Researcher: A loop glycine, with no side chain to shield its backbone, marks this site on a histidine kinase from Rhizobiaceae.

The target: MERNADQNLPLAGARILVAEDEILIALDMENAFRDAGADIVGPCMTLEAALDAARSEPLSLAVLDIRLGDGTTEDVSDMLAERGIPFLFYSGQALPDVMERKCNGAVVVNKPATQQDLVGAVASMLAA

The starting nanobody, numbered sequentially along its chain: QVQLVESGGGLVQAGGSLRLSCAASGRINEDGVEGWFRQAPGKERESVAAIILPTGDIHYADSVKGRFTISRDNSKNTVYLQMNSLKPEDTAVYYCAANMPANGSMYMQKWYWGQGTQVTVSS

Co-folded model of the target and the binder:
Amino acid sequence: MERNADQNLPLAGARILVAEDEILIALDMENAFRDAGADIVGPCMTLEAALDAARSEPLSLAVLDIRLGDGTTEDVSDMLAERGIPFLFYSGQALPDVMERKCNGAVVVNKPATQQDLVGAVASMLAA
Amino acid sequence: QVQLVESGGGLVQAGGSLRLSCAASGRINEDGVEGWFRQAPGKERESVAAIILPTGDIHYADSVKGRFTISRDNSKNTVYLQMNSLKPEDTAVYYCAANMPANGSMYMQKWYWGQGTQVTVSS
């Protein structure tokens, strides 16, 4: 091969939590991040799983849907913030008022986004 | 260790049909997800269809709903993609994939990928 896969590893060494209950979206996201060099924690399809991972797993960053199952990822984002782990929201919905006040300035990527845009957003946050 | 081998690709005229097969060698984990992805020239790889193994729930990308059907034969450890009413836009390399929980963590997933099979739909 004349070209090396390392040129496409902007997320090498990162461990990324993915909290997403839409399976095809989760699969596409994981594929993109793994192709960019990341290890994936998840996908967590329930609030319980996402919170447990946010509490206990070593993480570089998290990508969260705003809603997961019957609730919001507010408690998940609270745990990540407490641990000093950066996160972004990937959602087709606006943040609820309470989360908007708490997470003012949080990165939100609106669904749908290209895989390149998601990888770029994550890479930018990891570099900051 | 799971190896996935796709077959059934080829050249077909628009409006035609193909059936892709993905045979798995090795142990299947019933807690995972199996599915099909595709990558057209100059495009990002995208999911096409998936089966959530614990529940049997099936999901399709909007672009293939009503035309493609994913199914699984547990006795043969094989997943299929029946592709009907094919369009030139369906031209791509099709990949079988399995995402299964990694040992020791309910959150870590291990991916297994086939090498891909070319599907070409001529107008």

Modeller: The structures here are computed, so every effect on binding is a prediction. That glycine, target G42, hydrogen-bonds backbone to backbone with binder Y107 in CDR3. Nearby, a target helix presents hydrophobic I23, L24 and L27 and polar D28, E30, N31 and R34 to the nanobody's loops and framework.

Researcher: The first trial is I52->F in CDR2, where the isoleucine rests against target I23. What happens?

Modeller: It scores about level with the start, which remains the running best. The phenylalanine gives up I23 and only grazes target M45, suggesting that the old contact matters little.

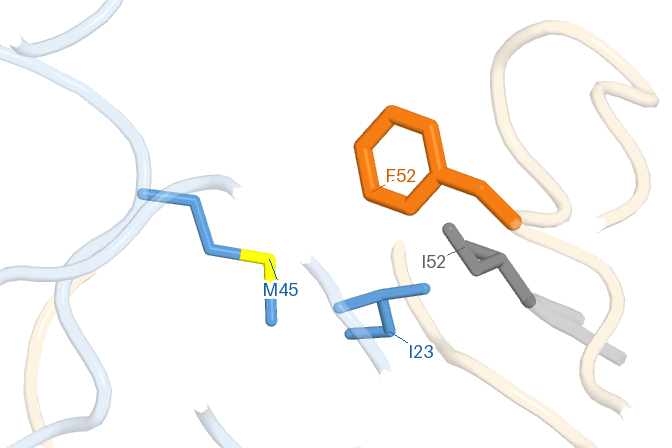
I52->F near target I23 and M45, with the old side chain gray, the new one orange and target residues blue. Each close-up shows one of several predicted models, with close polar atoms joined by dashes; only those that persist from model to model count as bonds in the text.

Researcher: Next come H59->L in CDR2 and N99->H, Y107->S and Q109->A in CDR3. H59 lies on target I23 and L24, N99 hydrogen-bonds to target E30, Y107 meets G42, D52, A53 and E57, and Q109 meets R34, G42 and P43.

Modeller: The calculation disfavors the set. L59 keeps the histidine's partners, but H99 and S107 barely reach the target and A109 has no lasting contact. Losing the ring and backbone bond at 107 is a plausible cause, though not an isolated one.

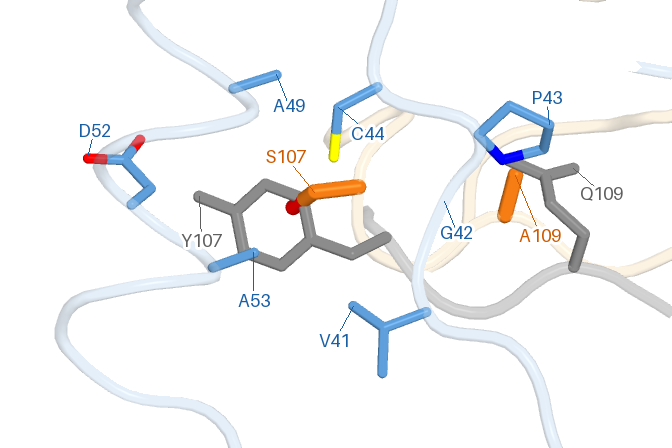
Y107->S and Q109->A beside target G42, P43, D52 and A53.

Researcher: What about N103->P alone? This CDR3 asparagine has no steady partner on the target.

Modeller: It scores far above the start and becomes the running best. Proline makes no steady contact either, while binder V33 loses target I23 and N99 loses its bond to target E30. The contacts don't explain the gain; proline may stiffen the loop in a useful shape.

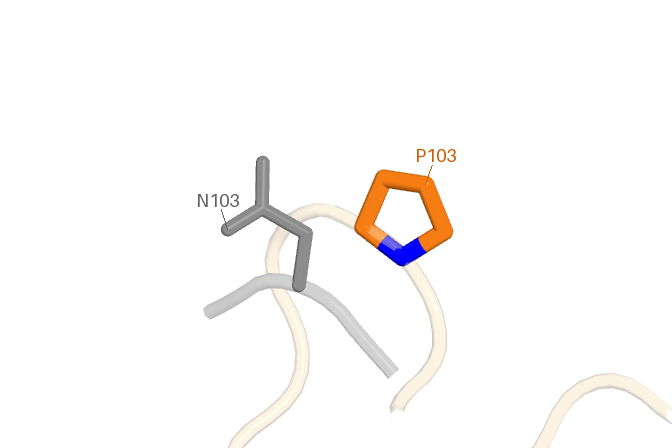
N103->P, with no target residue close enough to draw.

Researcher: Now take A50->D in CDR2 with N99->D, M106->A and Y107->E in CDR3. A50 grazes target L24 and L27, N99 grazes L27 and M106 grazes D52, while Y107 holds G42 and the surface around it.

Modeller: This underperforms badly in silico, with no reliable pose from which to read contacts. Adding carboxylates near leucines and an already acidic surface probably brings both desolvation costs and repulsion.

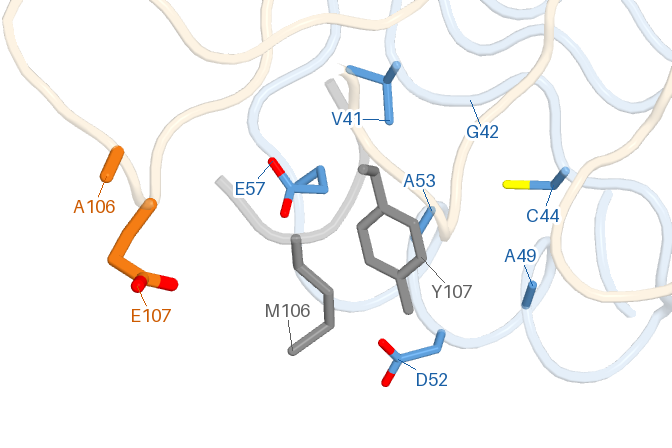
Y107->E and M106->A near target G42, D52 and E57, with the variant laid onto the earlier design's pose.

Researcher: Another trial combines V33->I in CDR1, D57->E in CDR2, N99->R and Y107->F. V33 and N99 only brush target L27, binder D57 has no steady contact, and Y107's contacts include a hydrogen bond to target D52.

Modeller: The calculation favors it, and all four mutations enter the running best. I33 reaches target I23 and L27, while R99 lies against L27 and forms a salt bridge with target E30. F107 loses the D52 hydrogen bond but keeps the G42 backbone bond and adds C44. Binder E57 stays free. Fuller packing and charge pairing probably help, though the credit can't be divided.

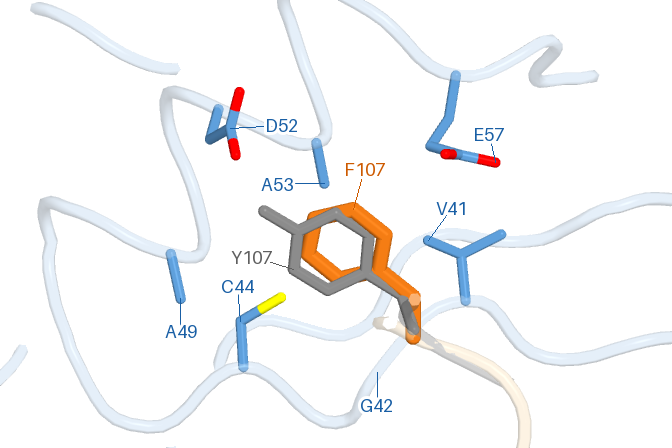
Y107->F among target V41, G42, C44, D52, A53 and E57.

Researcher: Then I52->Y, R99->K and F107->L? These residues currently sit on target I23, on L27 and E30, and around G42, respectively.

Modeller: The variant scores far below the running best. Y52 touches target I23 and M45, and K99 keeps the salt bridge. L107, however, only brushes target E57, and its neighbor M108 loses target V41. Leucine may be a poor substitute for a broad, flat ring here.

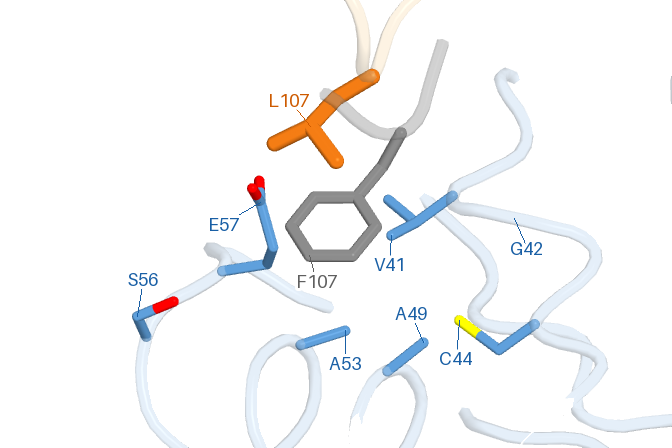
F107->L near target V41, G42, A53 and E57.

Researcher: Consider I33->M, I52->T, R99->Y and F107->Y. I33 covers target I23 and L27, I52 touches I23, R99 pairs with target E30, and F107 holds G42.

Modeller: The calculation strongly disfavors them. M33 keeps its partners, T52 loses contact, and Y99 trades the salt bridge for a hydrogen bond. Y107 retains only target V41 and E57, and binder W111 loses target E30. Tyrosine held the G42 bond in earlier designs, so the combination seems more to blame than that residue itself.

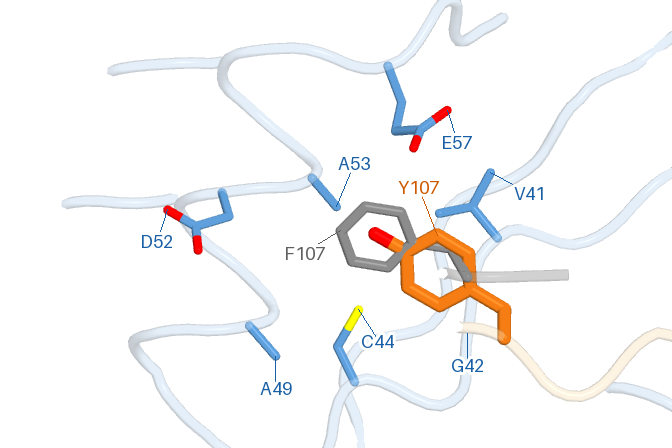
F107->Y beside target V41, G42, D52 and E57.

Researcher: What does W111->N do by itself? This CDR3 tryptophan spans target L27, E30, N31 and R34 and hydrogen-bonds to that glutamate.

Modeller: It underperforms in silico. Asparagine just grazes N31 and R34, and binder I52 loses target I23. The smaller side chain presumably leaves helix surface uncovered.

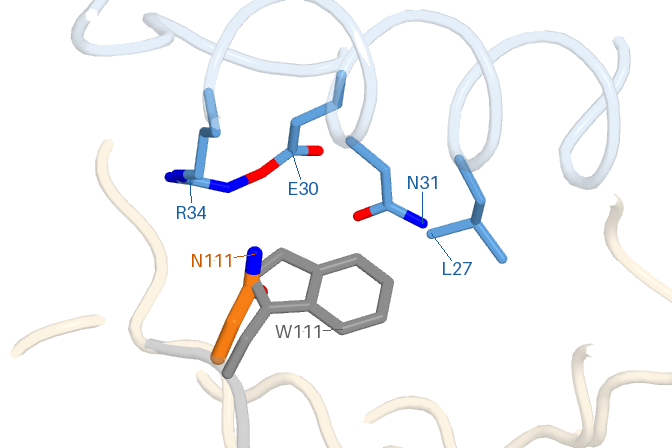
W111->N facing target L27, E30, N31 and R34.

Researcher: The next trial stays within CDR3: M106->L, F107->K, M108->L and W111->I. M106 skims target D52, F107 sits by G42, M108 lies along D39, I40 and V41, and W111 covers the helix.

Modeller: It scores below the running best. Positions 106 to 108 make no steady contact, and I111 barely meets the helix. Even with target acids nearby, the lysine finds no partner. Losing both aromatic rings probably loosens the loop's hold.

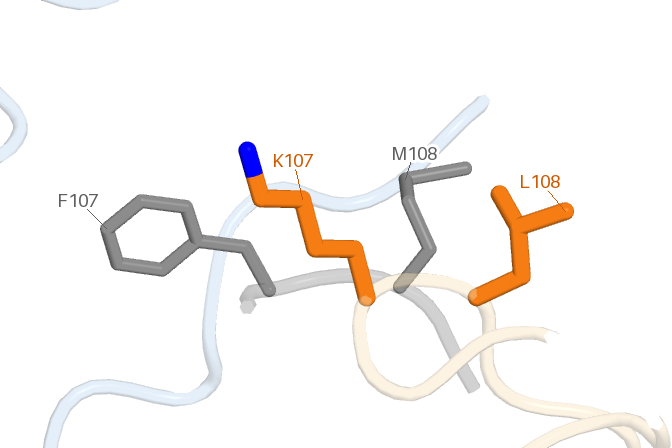
F107->K and M108->L, with the old binder laid onto the new pose and no target residue close enough to draw.

Researcher: How about A50->T, I52->V, F107->Y and M108->E? A50 skims target L24 and L27, I52 touches I23, F107 bonds to G42, and M108 rests on the D39 to V41 strand.

Modeller: These are heavily disfavored by the calculation, and no dependable pose emerges. Glutamate might be repelled by target D39, or threonine might crowd the leucines, but neither idea is tested separately.

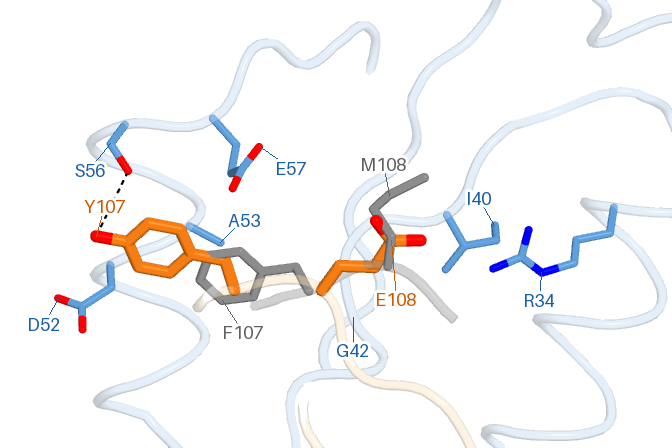
F107->Y and M108->E near target R34, I40, G42 and D52.

Researcher: And I58->T, at a CDR2 position with no steady target contact?

Modeller: It scores on a par with the running best and isn't kept. Threonine also stays clear of the target, which probably explains the indifference.

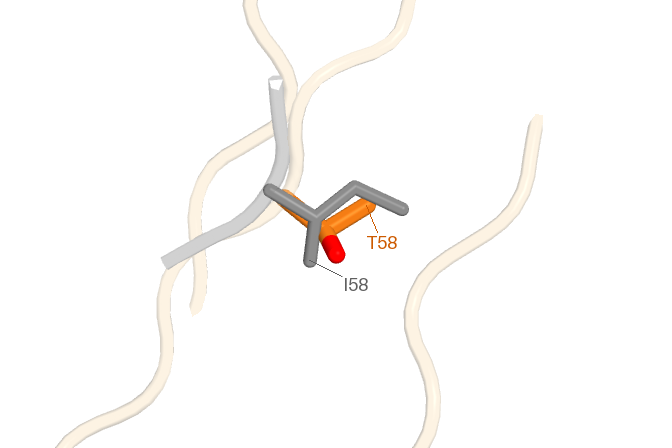
I58->T, with no target residue near enough to show.

Researcher: Now W111->T, again replacing the ring that lies across target L27, E30, N31 and R34.

Modeller: The mutation scores below the running best. Threonine only brushes N31 and R34. Binder R99 gains packing against target E30, but I52 loses I23. As with asparagine, reduced coverage is the likely cost in this background.

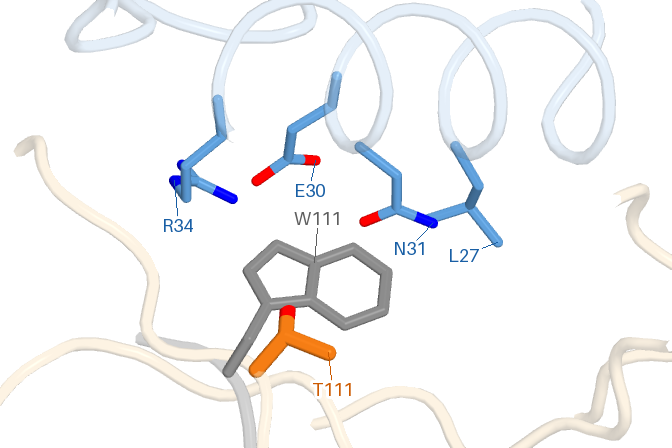
W111->T opposite target L27, E30, N31 and R34.

Researcher: Suppose W111->T comes with Q109->A and the binder's own E30->S, in CDR1. W111 covers the helix, Q109 now only grazes target E30, R34 and G42, and binder E30 has no steady contact.

Modeller: The trio outperforms the running best in silico and replaces it. S30 has no steady partner, A109 and T111 barely touch the helix, and R99 shifts its packing from target L27 to E30. Since W111->T alone is disfavored, one or both companions must make the difference. The contacts don't show how, though removing an acid may suit this acidic target.

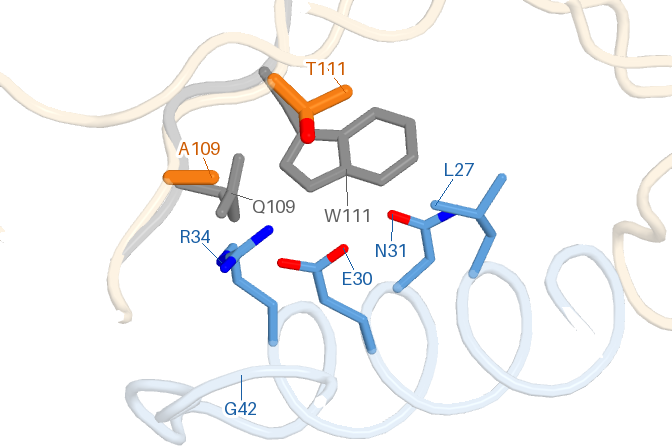
W111->T and Q109->A near target E30, N31, R34 and G42.

Researcher: Next are A50->S, H59->R, R99->T and F107->L. A50 skims target L24 and L27, H59 covers I23 and L24, R99 pairs with target E30, and both R99 and F107 now bond to the G42 backbone.

Modeller: The result falls far below the running best, without a trustworthy pose. Removing the arginine and the ring together may undo the hold on G42, although the CDR2 mutations could also contribute.

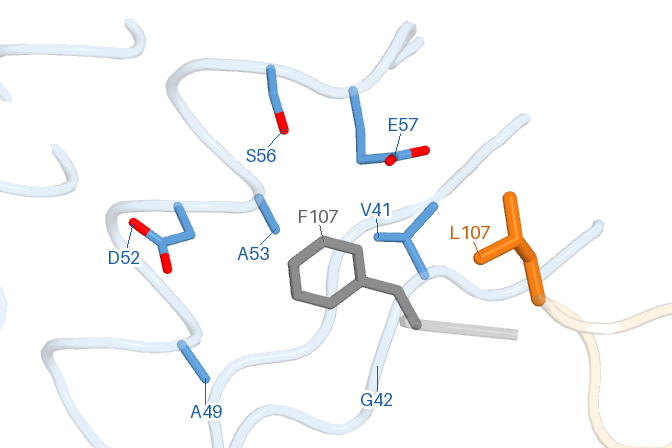
F107->L near target V41, G42, A53 and E57, with the variant laid onto the earlier design's pose.

Researcher: What of I52->F, M106->K and M108->R? I52 now barely reaches target I23, M106 has no steady partner, and M108 lies on D39 and V41.

Modeller: The calculation rates it about equal, so the running best stands. F52 rests on target I23 and K106 forms a salt bridge with target D52, but R108 comes close to the like-charged target R15. Gains and losses may cancel.

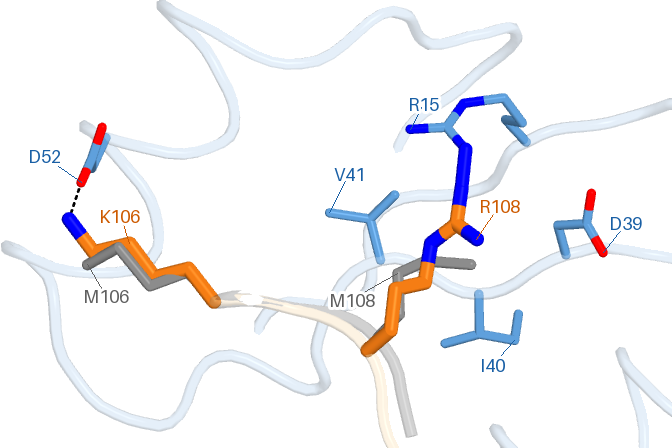
M108->R and M106->K near target R15, D39, V41 and D52.

Researcher: Which design is best overall?

Modeller: The one carrying E30->S, V33->I, D57->E, N99->R, N103->P, Y107->F, Q109->A and W111->T. It scores far above the start, with a confidently predicted interface.

Its sequence: QVQLVESGGGLVQAGGSLRLSCAASGRINSDGIEGWFRQAPGKERESVAAIILPTGEIHYADSVKGRFTISRDNSKNTVYLQMNSLKPEDTAVYYCAARMPAPGSMFMAKTYWGQGTQVTVSS

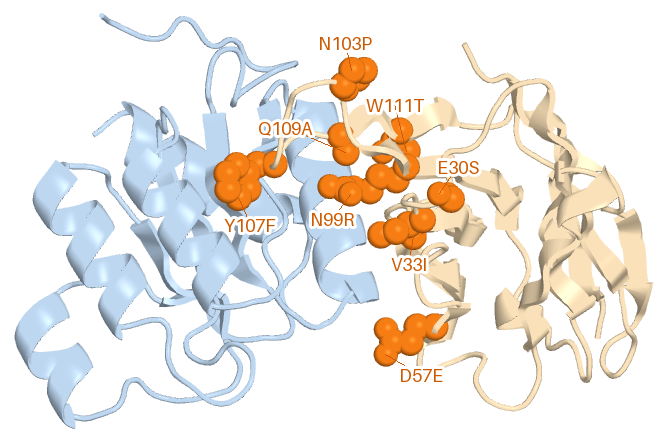
The final complex, with the target pale blue, the binder pale orange and side chains that differ from the start as orange spheres.

Researcher: So what does this target want from a binder?

Modeller: The predictions favor an aromatic ring at binder 107, set against target V41, C44, D52, A53 and E57 with its backbone bonded to G42. They favor arginine at 99, pairing with target E30, methionine at 108 along the strand, and proline at 103, the clearest single gain.

Binder I33, F37 and H59 cover the hydrophobic I23, L24 and L27. Framework residues, never varied here, supply polar anchors: S47 to target D28, R45 to D35, and E44 to the Q115 and Q116 backbone.

The predictions argue against small or aliphatic residues at 107, new acids facing the site, and shrinking W111 on its own. Every variant replacing A50 also loses a reliable pose, though these warnings, apart from the one about W111, rest on combined mutations.